Interviewer: What is the target, and where is the site?

Designer: The target is LptH, a lipopolysaccharide export protein from Pseudomonas aeruginosa. The site spans several beta strands, with neighbouring loops and short helical stretches.

Interviewer: The target sequence is: LPSDREQPIRVQADSAELDDKQGVAVYRGDVVVTQGSTKLTGNTVTLKQDKNGDIEVVTSVGKPAYYEQKPAPDKDVTKAYGLTIQYFVTQNRVVLIDQAKVIQEGNTFEGEKIVYDTQRQIVNAGRATGSQVTSPRPRIDMVIQPKKKAQ

The starting binder, a nanobody, is: QVQLQESGGGLVQAGGSLRLSCAASGRSISRYAMGWYRQAPGKEREFVATIRRSGSTYYADSVKGRFTISRDNAKNTVYLQMNSLKPEDTAVYYCAAGWSVSGTPGELSSGLIFYWGQGTQVTVSS

Folding the sequences together gives this model.
Amino acid sequence: LPSDREQPIRVQADSAELDDKQGVAVYRGDVVVTQGSTKLTGNTVTLKQDKNGDIEVVTSVGKPAYYEQKPAPDKDVTKAYGLTIQYFVTQNRVVLIDQAKVIQEGNTFEGEKIVYDTQRQIVNAGRATGSQVTSPRPRIDMVIQPKKKAQ
Amino acid sequence: QVQLQESGGGLVQAGGSLRLSCAASGRSISRYAMGWYRQAPGKEREFVATIRRSGSTYYADSVKGRFTISRDNAKNTVYLQMNSLKPEDTAVYYCAAGWSVSGTPGELSSGLIFYWGQGTQVTVSS
Repeated sequence: LPSDREQPIRVQADSAELDDKQGVAVYRGDVVVTQGSTKLTGNTVTLKQDKNGDIEVVTSVGKPAYYEQKPAPDKDVTKAYGLTIQYFVTQNRVVLIDQAKVIQEGNTFEGEKIVYDTQRQIVNAGRATGSQVTSPRPRIDMVIQPKKKAQ
Repeated sequence: QVQLQESGGGLVQAGGSLRLSCAASGRSISRYAMGWYRQAPGKEREFVATIRRSGSTYYADSVKGRFTISRDNAKNTVYLQMNSLKPEDTAVYYCAAGWSVSGTPGELSSGLIFYWGQGTQVTVSS
């Protein structure tokens, strides 16, 4: 949702370790990170600050790591999976790495690397971002559903 | 690695003022966003104010215009000036240190608060 960025970020985990010199926090144990409709889960979640002290990137590692977001009030929740998920907070960008899968409005995208633009709601599984499928031969696998007319 | 100690609480009549201080030791607060939270008896801890590393400040609606958060990195101290106090401001006030997220207004996220103070009691009598 457009208002997600205005909501507080919440983190639930079994433990947290802070390395303030490196600007890194590591959360472990069934980690759940939320902001409004946005949800990111994993076994281990790492937060890294930029040089200005703001969170630069959130990295989730899991079996799989999971991301979801409701893009608009009239759209279904977009669901995303990967063994590693990197959320670049200020860039509105989610990178899904290894066994990547996105389900968006009934469409399924699979590959070794997928980039999701959370603002434009664009799934990019192409070469420009290094996206690849996880088959013995790299391939992009995509299922597109007929769109329902809103209104 | 960071220890926070609040002071300046006490009993004050409605309409009065208090200034809370939060002295930090162990590490410089210049590395952290700082906040004040409060907890009244029988209630959940609630957000009062934050000040980011940039100096940007945010306040709960219930205290906006009456409370002012400030920081003095040279003294490693954070302050909360509380004016026009009301009985509903009665609570234990806690200092917090953590990280902020760019583009997220308001309070520090609970999972990003790494250090809490012990709390100081503020009691506002009618």

How should we read the results?

Designer: Every structure and binding outcome here is computed, and none is measured. Numbering runs sequentially along each chain and follows no antibody scheme.

Interviewer: Take W99T, in the binder's CDR3 loop. If built, would it beat the starting design?

Designer: The starting design has no reliable pose, so W99's contacts are unknown. The variant is predicted to fall short. Its own placement is uncertain too, so no contact explains why.

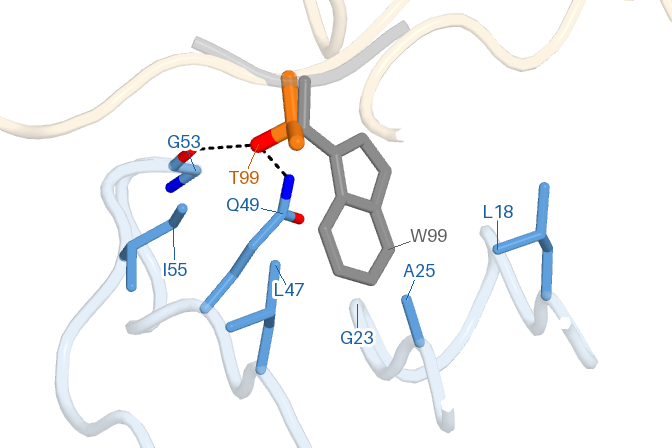
W99T near target L18, A25 and L47, with the old side chain gray, the new one orange and target residues blue. These views use one predicted model apiece and draw its polar contacts as dashes; only those that persist from model to model count as bonds in the text.

Interviewer: Is W99G, which removes that side chain entirely, a tighter or looser binder than the start?

Designer: Looser, by prediction, and still without a settled pose. Glycine gives up a broad ring and adds flexibility, and either might matter.

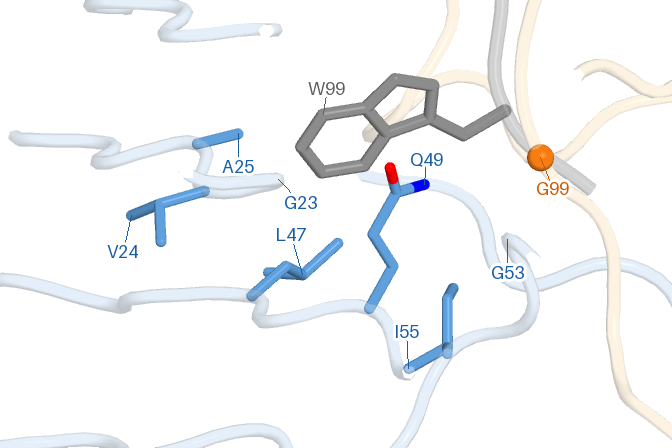
W99G near target G23, V24 and A25.

Interviewer: True or false: W99E, which puts a negative charge there, would cost some binding.

Designer: True, binding is predicted to drop. With no trustworthy pose, I can't separate the added charge from the missing ring.

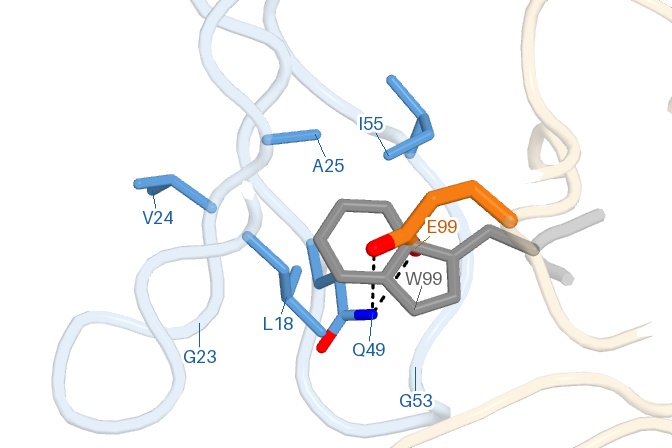
W99E near target L18, V24 and Q49.

Interviewer: Is W99S+V101R, both in CDR3, a weaker or stronger partner?

Designer: Neither original residue has dependable contacts yet. The pair appears weaker in the predictions. It finds no clear placement, and this variant alone can't divide the blame.

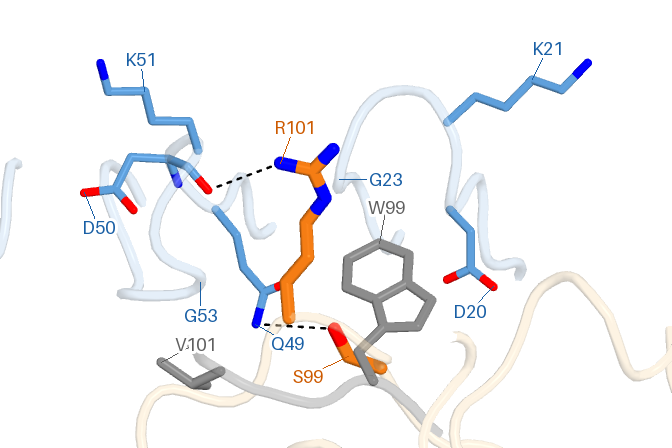
W99S+V101R near target D20, K21 and Q49, with the old binder laid onto the new pose.

Interviewer: Does W99S alone damage binding?

Designer: It does; predicted binding suffers, and the pose stays unresolved. Threonine, glycine, glutamate and serine all trail tryptophan, which suggests that this position needs its large, mostly nonpolar surface.

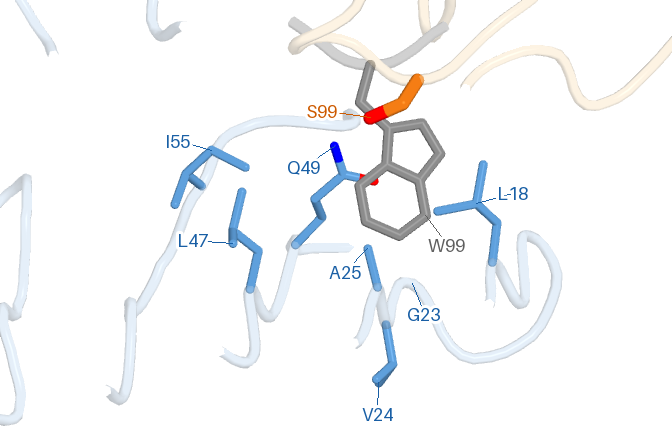
W99S near target L18, A25 and I55.

Interviewer: Where does T104G, also in CDR3, land relative to the start?

Designer: T104 has no contacts I can trust. The variant is predicted to land above the start and becomes the best design so far. A credible pose emerges, with G104 just grazing target R5. Glycine contributes little contact, so it may help by letting the loop bend in a way that branched threonine resists.

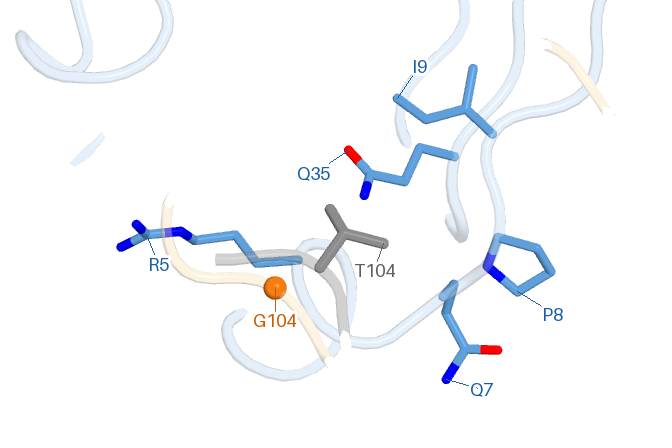
T104G near target R5, Q7 and P8.

Interviewer: With T104G carried forward, would V101F+S102Y beat the best design so far?

Designer: In CDR3, V101 rests against target I9 and S102 hydrogen-bonds to target D54. The variant would probably fall short, according to the prediction. The pose becomes uncertain. Two aromatic rings may crowd a space suited to smaller residues, though either edit could be responsible.

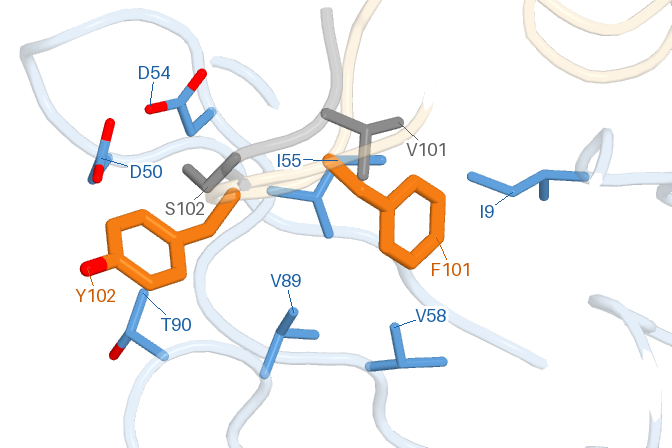
V101F+S102Y near target I9, D54 and I55.

Interviewer: Is P105S tighter or looser?

Designer: The CDR3 proline lies against target E6. Predicted affinity is about the same, so the edit isn't kept. Serine holds the E6 contact and adds a backbone-to-backbone hydrogen bond with target R5, while binder L112 gains packing against target I9 and L47. Losing proline's rigidity may offset those gains.

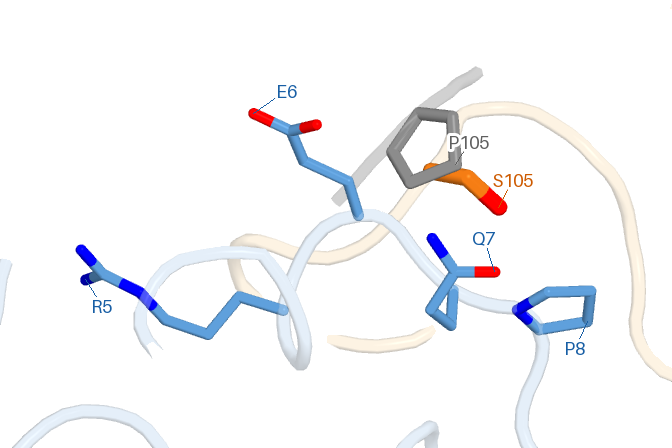
P105S near target R5, E6 and P8.

Interviewer: True or false: G103Q would cost some binding.

Designer: G103, in CDR3, only brushes target R5. False; predicted binding is retained, but with no gain, glycine stays. Glutamine also just brushes R5. Binder R53, in CDR2, gains a hydrogen bond to the backbone of target K51, while binder V101 and S109 lose their contacts with target I9. Those shifts may cancel out.

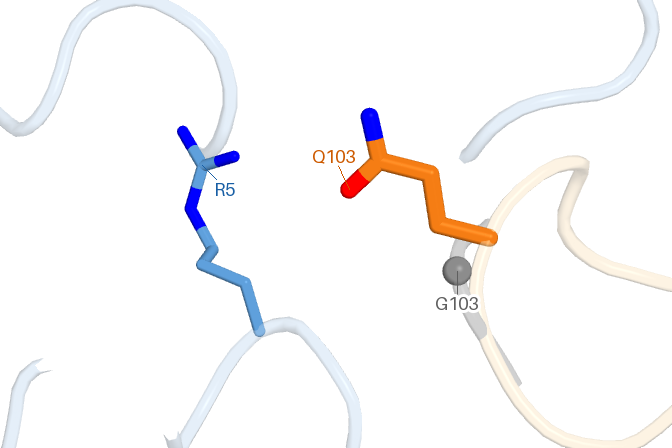
G103Q near target R5, with the old binder laid onto the new pose.

Interviewer: Is G104W+Y115V a weaker or stronger partner?

Designer: Both sit in CDR3, where G104 skims target R5 and Y115 leans on target L18. The variant is predicted to be weaker, and it has no dependable pose. Tryptophan might undo the freedom glycine provides, or valine might be too short to reach L18. The pair doesn't tell us which.

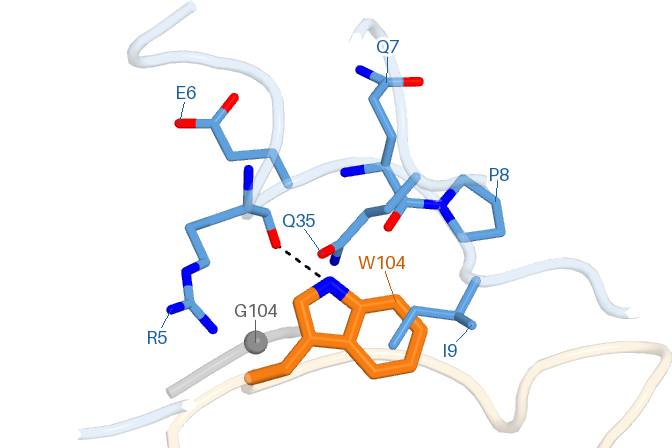
G104W near target R5, P8 and I9.

Interviewer: Assess whether Y32K, in CDR1, damages binding.

Designer: Y32 packs against target L18 and D20 and hydrogen-bonds to D20. The edit does damage predicted binding, and the pose is no longer clear. Lysine might look like a natural partner for aspartate, but its flexible chain probably can't replace a ring that both packs and holds a hydroxyl in place.

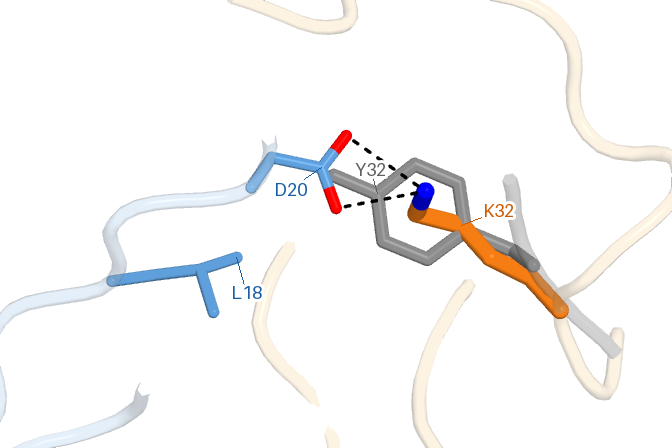
Y32K near target L18 and D20.

Interviewer: Where does W99F+P105H land?

Designer: In the best design so far, W99 covers target L18, G23, V24, A25, L47, Q49 and I55, and P105 touches target E6. The variant is predicted to land below it, with no reliable placement. Phenylalanine may be too small for that broad patch, which would fit the other replacements of W99, but the histidine could also be at fault.

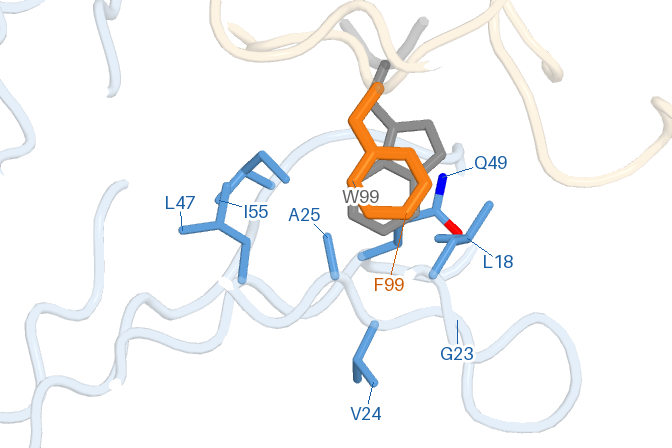
W99F near target L18, A25, L47 and I55.

Interviewer: If V101T+P105S were built, would it beat the best design so far?

Designer: V101 sits against target I9, and P105 against target E6. Most likely yes, though the predicted gain is slight. Both edits carry forward. Threonine, similar to valine in shape, keeps the I9 contact, and S105 lightly touches target E6 and P8. Binder L112 gains packing on I9, while W99 loses target I55 and Y115 loses target L18.

Since P105S alone comes out even, threonine may tip the balance, by itself or together with serine. The contacts don't clearly explain the gain.

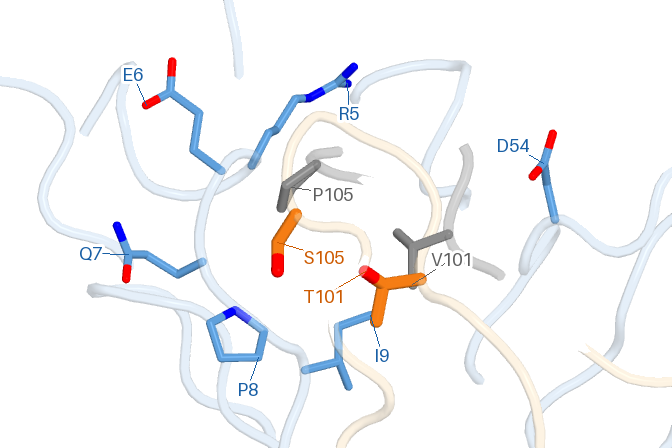
V101T+P105S near target E6, P8 and I9.

Interviewer: On that background, is S109G tighter or looser?

Designer: S109, in CDR3, hydrogen-bonds to the backbone of target I9 and packs against I9 and R10. The variant is predicted to be far tighter, and the edit is kept. Glycine makes only glancing contact with target P8, I9 and R10, but binder E107 gains a salt bridge to R10. Removing the serine side chain plausibly gives the loop the room or flexibility to pair those charges, outweighing the lost hydrogen bond.

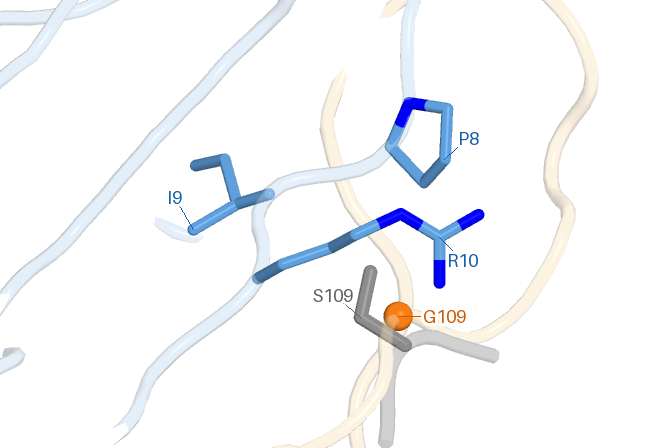
S109G near target P8, I9 and R10.

Interviewer: True or false: S110A, next along the loop, would cost some binding.

Designer: S110 shares a backbone-to-backbone hydrogen bond with target V11. False; predicted binding is about unchanged, so serine stays. Alanine keeps that bond, which needs no side-chain hydroxyl, and this probably explains the tolerance. Binder S102 gains a hydrogen bond to the backbone of target I55, without evident benefit.

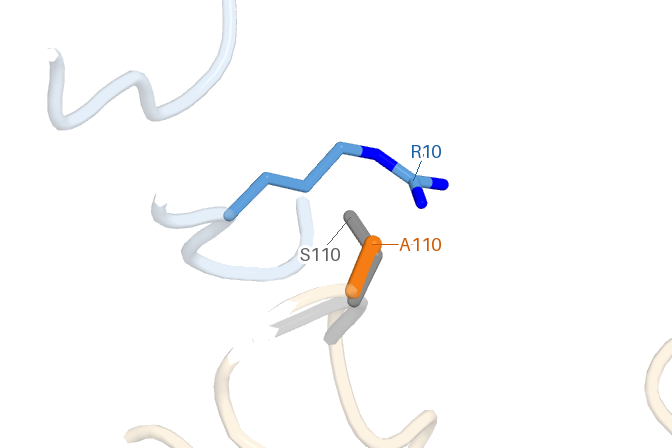
S110A near target R10.

Interviewer: Which design is best overall?

Designer: The one carrying V101T+T104G+P105S+S109G. It is predicted to bind far better than the start, with moderate confidence in the modelled interface. Its sequence is: QVQLQESGGGLVQAGGSLRLSCAASGRSISRYAMGWYRQAPGKEREFVATIRRSGSTYYADSVKGRFTISRDNAKNTVYLQMNSLKPEDTAVYYCAAGWSTSGGSGELGSGLIFYWGQGTQVTVSS

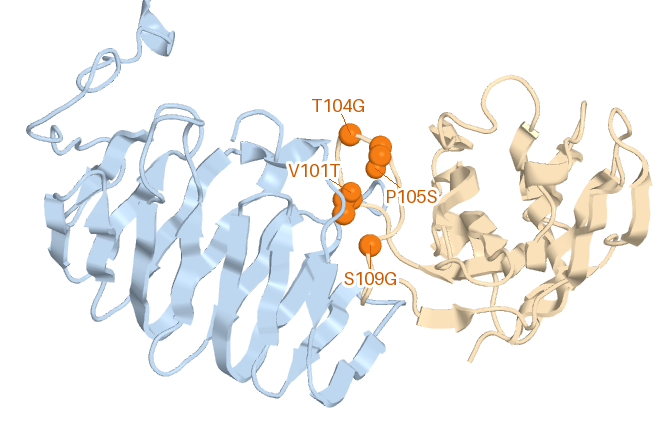
The whole final complex, with the target pale blue, the binder pale orange and side chains that differ from the start as orange spheres.

Interviewer: What does this target want from a binder?

Designer: The predictions favor an interface carried mainly by CDR3. They favor tryptophan at binder position 99, spread over target L18, G23, V24, A25 and Q49. Hydrophobic L112 covers target I9 and V11, and F114 meets target L18, though neither is varied here. Compact T101 and S102 fit against target I9 and D54, respectively.

Polar contacts complete the modelled interface. In CDR1, tyrosine at 32 hydrogen-bonds to target D20, and R27 forms a salt bridge with the same residue. Acidic E107 pairs with target R10, while the backbones of binder S110 and G111 bond to target V11 and Y27. Serine and alanine serve about equally at 110.

The predictions also favor glycine at binder positions 104 and 109, probably because it lets neighbouring residues settle against the target. They disfavor small or acidic residues at 99 and lysine at 32. Bulky aromatics at 101, 102 and 104 also warrant caution, although that evidence comes only from paired edits.